Interviewer: The target is late endosomal/lysosomal adaptor and MAPK and MTOR activator 5 from Tieghemiomyces parasiticus, possibly just one domain of it: MDSPVVDANFRSLTSLPNCAGSLVVSTEGKVHKSQGDLKSLNAATSLPTLVRVAQRLVRSLGKPAADEEERVESVTVSYTKHQYSIVPKDDHIYVVKQHR
The starting binder is a nanobody, numbered sequentially along the chain shown: QVQLVESGGSLVQPGGSLRLSCAASGRIDSTYNMGWFRQAPGKEREFVAAINGIFGSTNYADSAKGRFTLSRDNTKNTVYLQMNSLKPDDTAVYYCAATDLLGRGVRESDYEYWGQGTQVTVSS

Here is the predicted structure of the unmutated complex.
Amino acid sequence: MDSPVVDANFRSLTSLPNCAGSLVVSTEGKVHKSQGDLKSLNAATSLPTLVRVAQRLVRSLGKPAADEEERVESVTVSYTKHQYSIVPKDDHIYVVKQHR
Amino acid sequence: QVQLVESGGSLVQPGGSLRLSCAASGRIDSTYNMGWFRQAPGKEREFVAAINGIFGSTNYADSAKGRFTLSRDNTKNTVYLQMNSLKPDDTAVYYCAATDLLGRGVRESDYEYWGQGTQVTVSS
């Protein structure tokens, strides 16, 4: 598959401020790259389902019938001291964990 | 189709201020990183500042920190570089650049789209 684009995105996320970990999975849940706190994440296979559920919810809340341009850019899960950002792009899902 | 259009380059005196604008069109939407590079005569093109589309964070080169401020108006798909306390060393052609890289991008090779450049000259 086209690893240079995936590698570039992964590297760019790893260099974000306060990055504690980063992860790339396919839309089928296969782990392509991981580092830091997200290395060995057992729940990686659930990320495609999470993204699909988020997309369905947004489309449902955003009716009317002509909702073709709204896309989920990211899903953020925030805790007191850290957050996860989950970013679907092309055939992959990228995750970055950042300290707050 | 895809364009980055810079404006605002001018001749200014040392200590002066200048505001550059870059309007994006085509596939370059609010999720793209947008920023500025500059190239002084006889030098390599260097990073100045960028704003991340997904994360909203800004990143500044050391030479720009404290003097330059980058901002974005997503309704106009335009970024602005406010340059204060200008010095002769800031004389360069300033290029707007954009990439759909998700995270931090500070290298010339990280950017896919480029404007034609706008000349900033700081002379006494």
Where does it sit on the target?

Designer: On a surface made of a helix, with A8, N9, R11, S12, L13 and S15, beside strands carrying S85, V87, K89, Y94 and V96. L16 and E73 add loop contacts. On the binder, CDR3 does most of the work. L102 reaches N9, L13, V87, K89 and Y94, L101 covers A8, N9 and S12, and D100 pairs with K89. From CDR2, F55 rests on L13, L16, S85 and V96. Poses and binding outcomes alike are computer estimates from predicted interfaces; none of this has been measured.

Interviewer: The first variant pairs L102F with G103S. If it were adopted, would it be worth keeping for binding?

Designer: L102 fills a greasy spot and its backbone hydrogen-bonds to N9, while G103's backbone hydrogen-bonds to S12. No, predicted binding declines sharply, and the starting design stays the incumbent. The model gives no pose reliable enough to read new contacts. Both swaps add bulk, so crowding is a plausible reason.

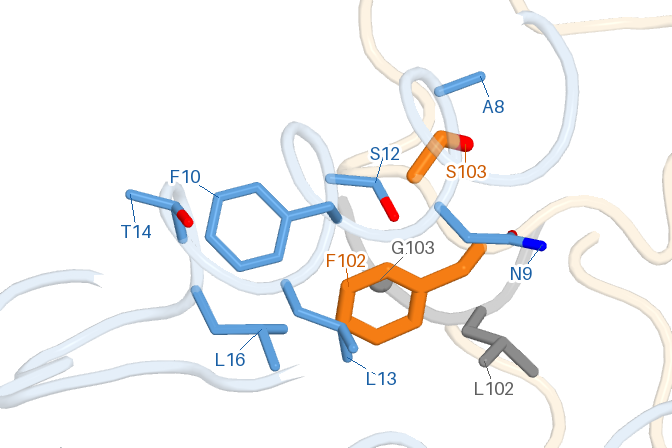
L102F and G103S in orange over the old side chains in gray, laid onto the earlier pose, with target residues including N9, S12 and L13 in blue. Here and below, any dashes link polar atoms that lie close in one sampled model; the text follows the consensus of the predictions, so the two can differ.

Interviewer: Next, L102R with R104Y. R104 bonds backbone to backbone with S12 and lies against S15. Does this pair undermine what the incumbent already does well?

Designer: Yes, badly, by the prediction, so the incumbent stays. Again the new contacts can't be read with confidence. L102R probably suffers from putting a charge among greasy neighbours, with K89's like charge nearby.

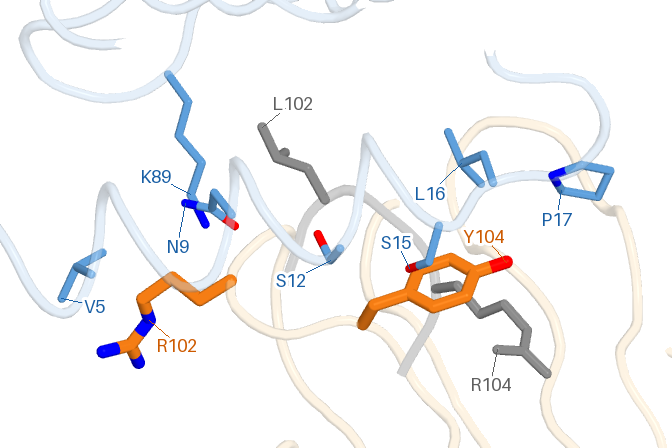
L102R and R104Y laid onto the earlier pose, with N9, S12, S15 and K89 among the target residues drawn.

Interviewer: Now F55T and L101F, one on the L13, L16, S85 and V96 patch, the other beside A8, N9 and S12. Would swapping the incumbent for this variant improve our hit?

Designer: No, it's a large predicted setback, and neither swap is carried forward. The variant's placement is too uncertain to list contacts. T is much smaller than F and likely gives up greasy contact, though L101F could share the blame.

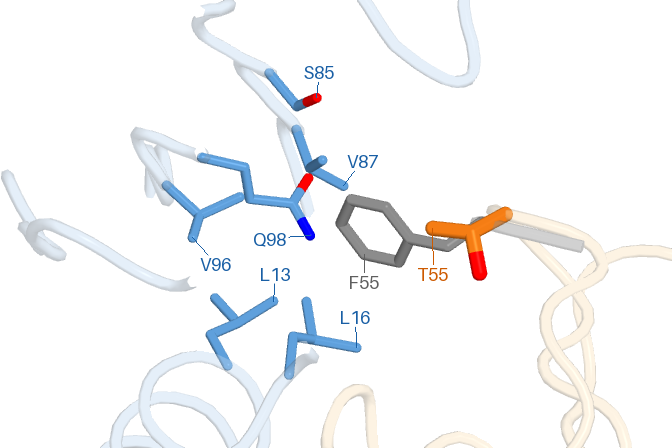
F55T laid onto the earlier pose, with L13, L16, S85 and V96 among the target residues drawn.

Interviewer: D100Q with L102V. D100 has a salt bridge with K89 as well as a backbone hydrogen bond to it. Favourable or unfavourable for binding?

Designer: Neither; it looks neutral in the prediction, so the incumbent stays. Q100 still hydrogen-bonds to K89 without the salt bridge. V102 keeps its backbone bond to N9 and its contacts with N9, L13, K89 and Y94, but loses V87. V is smaller yet still greasy, which may be why so much survives.

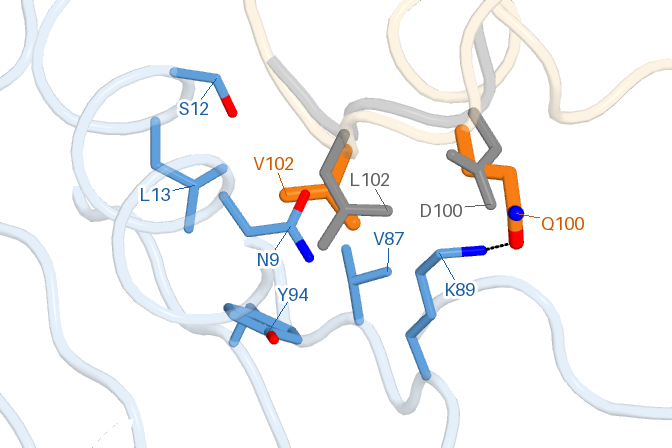
L102V and D100Q, with N9, L13, V87, K89 and Y94 among the target residues drawn.

Interviewer: F55W with L102S, so both greasy anchors change. Is it worth keeping?

Designer: No, predicted binding falls steeply, and the incumbent holds its place. The model can't settle on a believable interface. S is small and polar, so it probably can't replace L102's greasy contacts; what F55W contributes is unclear.

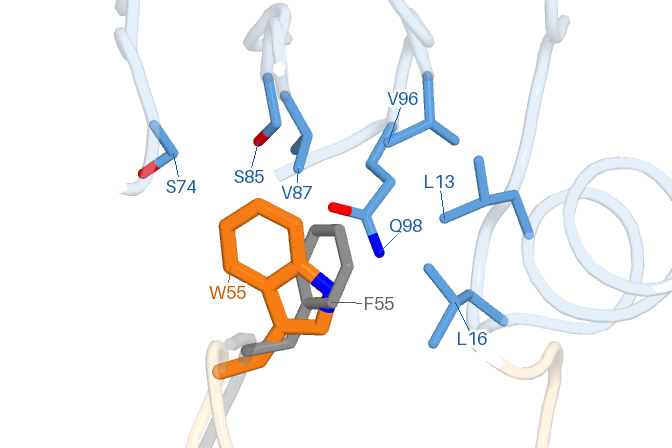
F55W laid onto the earlier pose, with L13, L16, S85 and V96 among the target residues drawn.

Interviewer: T31D with F55Y. T31 sits in CDR1 against E73. Does this variant undermine the incumbent's strengths?

Designer: Yes, severely, as modelled, and the incumbent is unchanged. No new contact is dependable. D31 would bring a negative charge towards the negative E73, a likely source of repulsion, but F55Y changes at the same time.

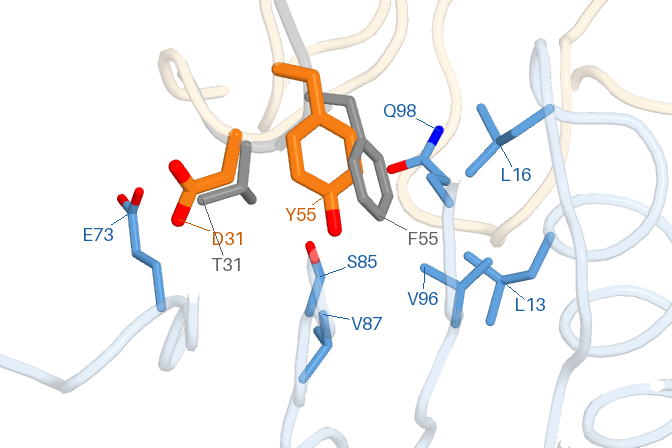
F55Y and T31D laid onto the earlier pose, with L13, L16, E73 and V96 among the target residues drawn.

Interviewer: F55R with D110Y. D110 forms a salt bridge with R11. Would this swap improve our hit?

Designer: No, the prediction shows a major setback, so both original residues stay. The pose is too doubtful to interpret. F55R would place a charge against the greasy L13, L16 and V96, which probably hurts.

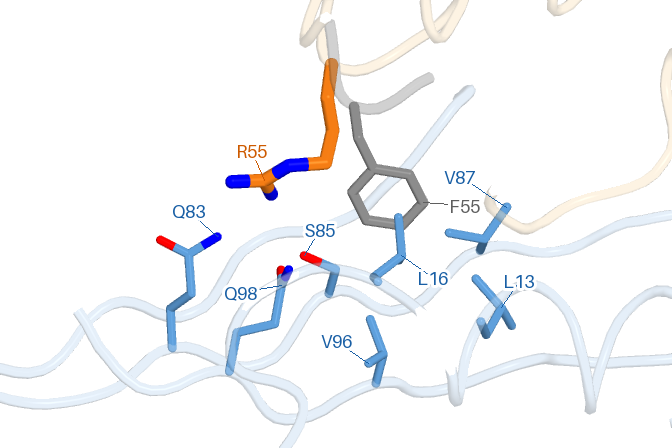
F55R laid onto the earlier pose, with L13, L16, S85 and V96 among the target residues drawn.

Interviewer: I54S with D100W. I54 only grazes E73 and V87, while D100 pairs with K89. Favourable or unfavourable?

Designer: Strongly unfavourable, by prediction, and the incumbent remains. The contacts after the change are unresolved. W is bulky as well as uncharged. Since the uncharged Q100 holds level in its own pairing, bulk may matter more here than lost charge.

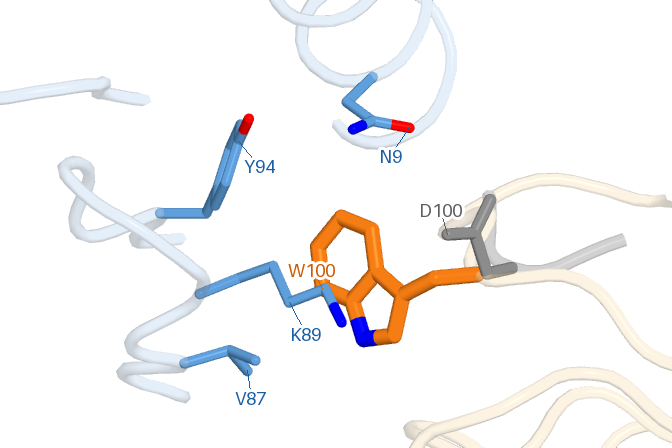
D100W, with N9, V87, K89 and Y94 drawn from the target.

Interviewer: T58I with G103L. Would you keep this one?

Designer: T58 has no steady contact with the target; G103 has its backbone bond to S12. No, predicted binding drops a long way and the incumbent stays. The new arrangement can't be trusted in detail. L103 adds a sizeable side chain where G has none, so crowding is the simplest guess.

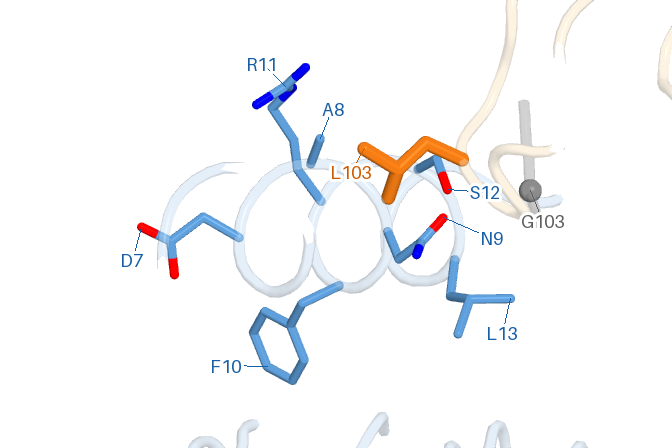
G103L laid onto the earlier pose, with A8, N9, S12 and L13 among the target residues drawn.

Interviewer: I54T with G103R, at the edge near E73 and V87 and at the S12 contact. Does it undermine the incumbent?

Designer: Yes, heavily, in the prediction, so neither swap is kept. There's no reliable view of either new side chain. R103 is long and charged where G103 is bare, and that may be too much to fit.

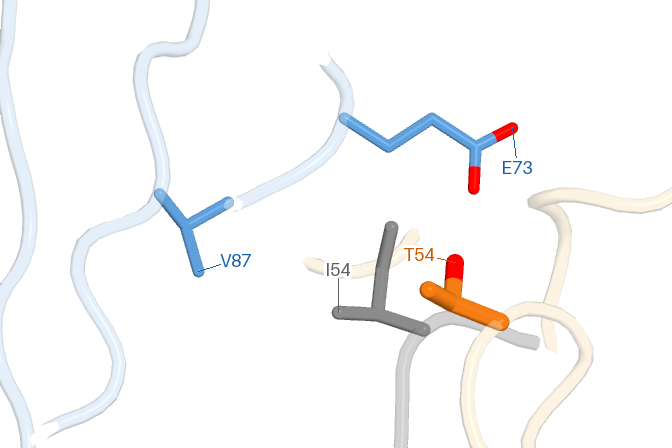
I54T laid onto the earlier pose, with E73 and V87 drawn from the target.

Interviewer: I54R with R104T, which moves a positive charge from one position to the other. Would it improve our hit?

Designer: No, it's another large predicted setback, and the incumbent carries on. The interface is left undefined. T104 is shorter and uncharged, so it may lose the contact R104 has with S15, but I54R can't be ruled out as the cause.

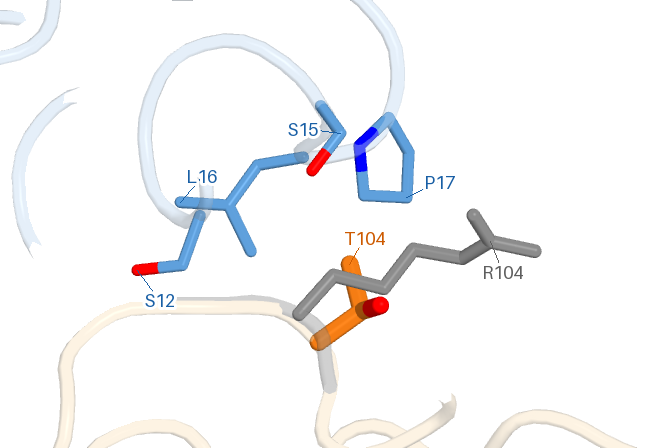
R104T laid onto the earlier pose, with S12, S15, L16 and P17 drawn from the target.

Interviewer: T31Q with G103V, at the E73 contact and the S12 contact. Favourable or unfavourable for binding?

Designer: Clearly unfavourable, as computed, and the incumbent stands. Neither position gives a readable contact afterwards. V103 is a modest side chain, but still bulk where G has none, which could be enough to disturb the fit.

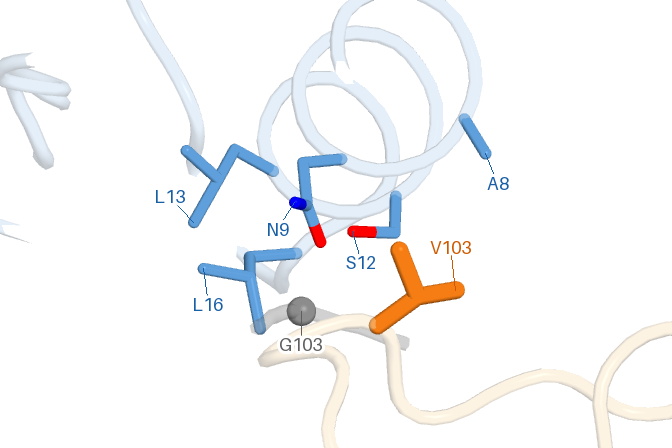
G103V laid onto the earlier pose, with A8, N9, S12 and L13 among the target residues drawn.

Interviewer: D100E with L101F. E keeps the negative charge facing K89. Is the pair worth keeping?

Designer: No, predicted binding is far weaker, so the incumbent keeps D100 and L101. No contacts can be assigned with confidence. With the charge preserved, the larger, aromatic F101 is a reasonable suspect, though the pair doesn't prove it.

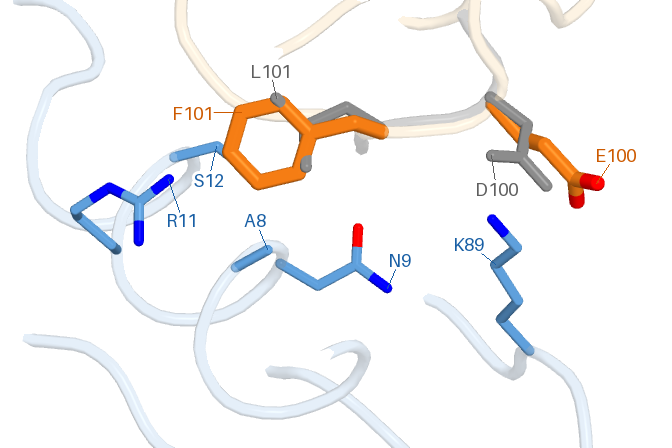
L101F and D100E laid onto the earlier pose, with A8, N9, S12 and K89 among the target residues drawn.

Interviewer: L102S with R104K. This time position 104 stays positive. Does the variant undermine the incumbent?

Designer: Yes, by a wide margin in the prediction, and nothing is carried forward. The model offers no dependable placement. Losing L102's greasy side chain is the likelier problem, since K104 at least keeps the charge.

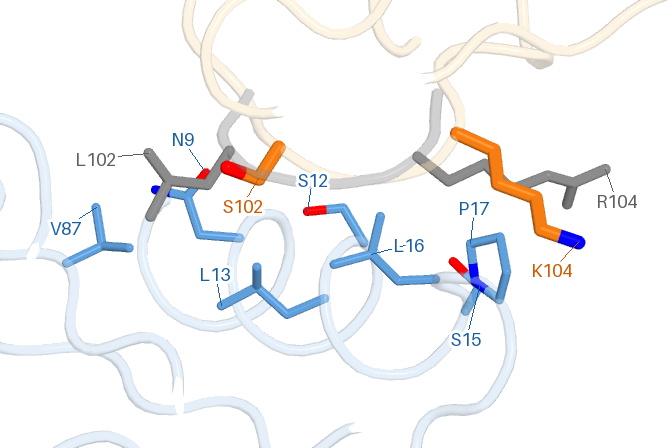
L102S and R104K laid onto the earlier pose, with N9, L13, S15 and V87 among the target residues drawn.

Interviewer: S30N with T31R, both in CDR1. S30 just brushes E73 and T31 rests against it. Would this variant improve our hit?

Designer: Yes, it's a predicted improvement, and both swaps carry forward into a new incumbent. N30 no longer holds a steady contact, while R31 still lies against E73. Opposite charges at R31 and E73 probably help, though S30N arrives with it and isn't tested alone.

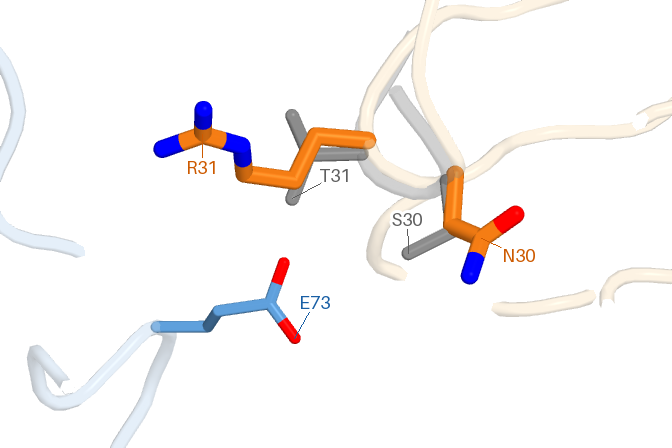
T31R and S30N, with E73 drawn from the target.

Interviewer: On that new incumbent, L101F with L102I. Favourable or unfavourable?

Designer: L101 covers A8, N9 and S12, and L102 sits among N9, L13, V87, K89 and Y94. Very unfavourable, by prediction, so the incumbent keeps both. The resulting contacts are indeterminate. I102 is as greasy as L, so lost greasiness doesn't explain it; F101's extra size might.

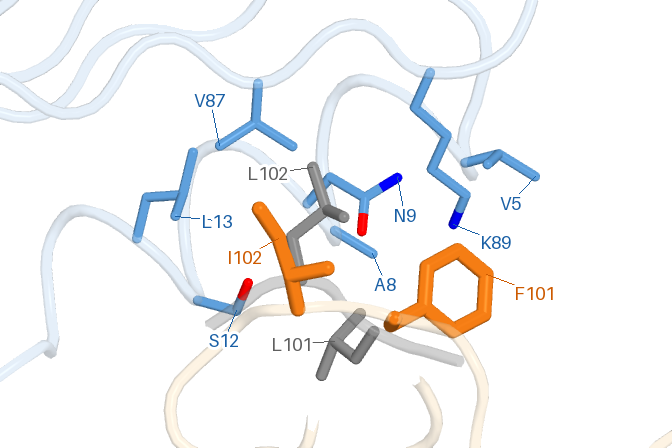
L102I and L101F laid onto the earlier pose, with A8, N9, L13 and V87 among the target residues drawn.

Interviewer: G105A with E112Q. Neither original residue has a steady target contact. Is this worth keeping?

Designer: Yes, predicted binding improves, and both swaps join the incumbent. A105 and Q112 don't touch the target steadily either. Elsewhere, R31's side chain gains a hydrogen bond to the backbone of P88, while D110 loses its salt bridge with R11. The contacts don't explain how these swaps bring that about, or which one matters.

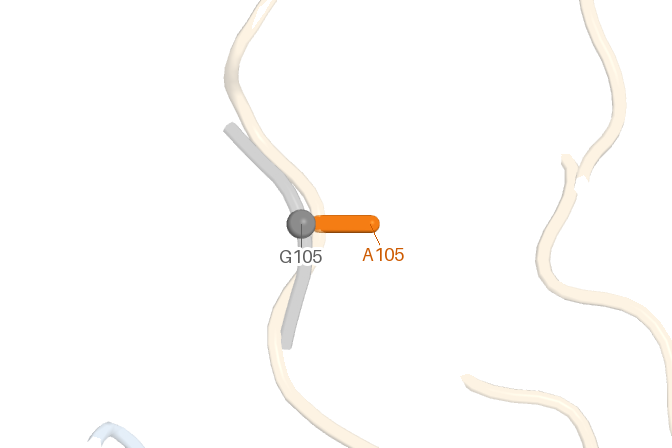
G105A, with no target residue close enough to be drawn.

Interviewer: I54W with L101Y. In the incumbent, I54 now rests on V87. Does this pair undermine it?

Designer: Yes, profoundly, as predicted, and the incumbent is retained. The new side chains have no trustworthy position. Both are bulkier than what they replace, so a poorer fit is plausible at either.

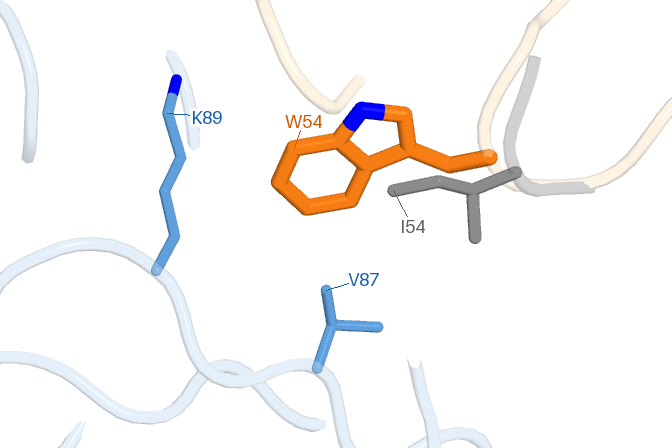
I54W laid onto the earlier pose, with V87 and K89 drawn from the target.

Interviewer: Last, G103F with R104T, two neighbours that both bond to S12 through their backbones. Would it improve our hit?

Designer: No, it's a big predicted setback, and the incumbent survives. Its contacts can't be read reliably. F103 puts a large aromatic ring where G has no side chain, which probably crowds the site, while R104T may add to the damage.

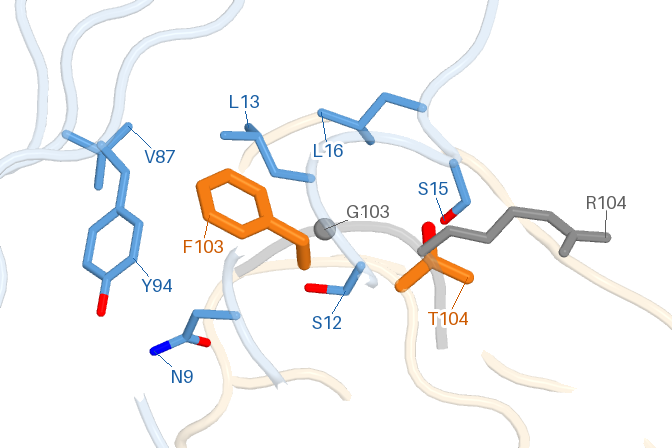
G103F and R104T, with N9, S12, L13 and S15 among the target residues drawn.

Interviewer: So which design finishes on top?

Designer: The one carrying S30N, T31R, G105A and E112Q. It is predicted to bind far better than the start, with moderate confidence in its interface. Its sequence is: QVQLVESGGSLVQPGGSLRLSCAASGRIDNRYNMGWFRQAPGKEREFVAAINGIFGSTNYADSAKGRFTLSRDNTKNTVYLQMNSLKPDDTAVYYCAATDLLGRAVRESDYQYWGQGTQVTVSS

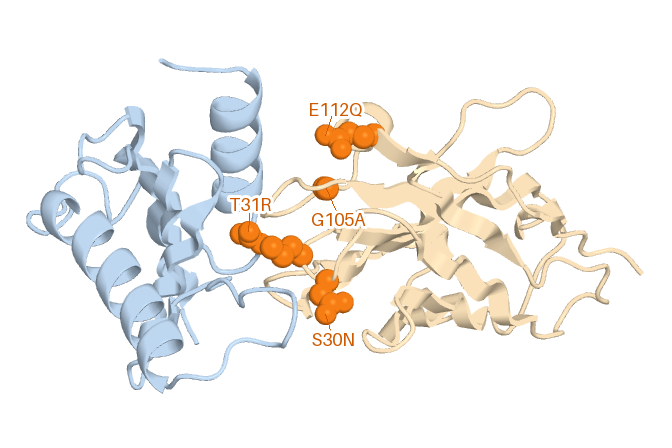
The whole final complex, target in pale blue and binder in pale orange, with the side chains that differ from the start as orange spheres.

Interviewer: What does this target want from a binder?

Designer: The predictions favor a greasy core with charges matched around it. Position 102 wants a medium-sized greasy side chain. L is the safe choice and V keeps pace alongside D100Q, whereas F, R, S and I all sit in failing pairs. At 55, F suits the L13, L16 and V96 patch; T, W, Y and R each appear in variants that fail. At 101, L is favored over F or Y.

Interviewer: And around that core?

Designer: Keep G at 103, because every side chain tried there, from S to F, comes with a steep predicted loss. Keep R at 104 too, as Y, T and K all fall in failing pairs. At 100, D pairs with K89 and Q looks tolerable, while W and E are in variants that fail. At 31, a positive side chain suits E73 and can also reach P88's backbone. I54 is best left greasy and no larger, since S, T, R and W all fail in company.

Interviewer: How firm are those lessons?

Designer: Every variant changes two positions, so no single swap is proven guilty or helpful. The D110 salt bridge with R11 looks dispensable, since the final design is predicted to do better without it. R107 sits near R11 with the same charge, a possible weak point that no variant tests. Above all, avoid bulk at 103, charge or small polar groups at 102, and negative charge near E73.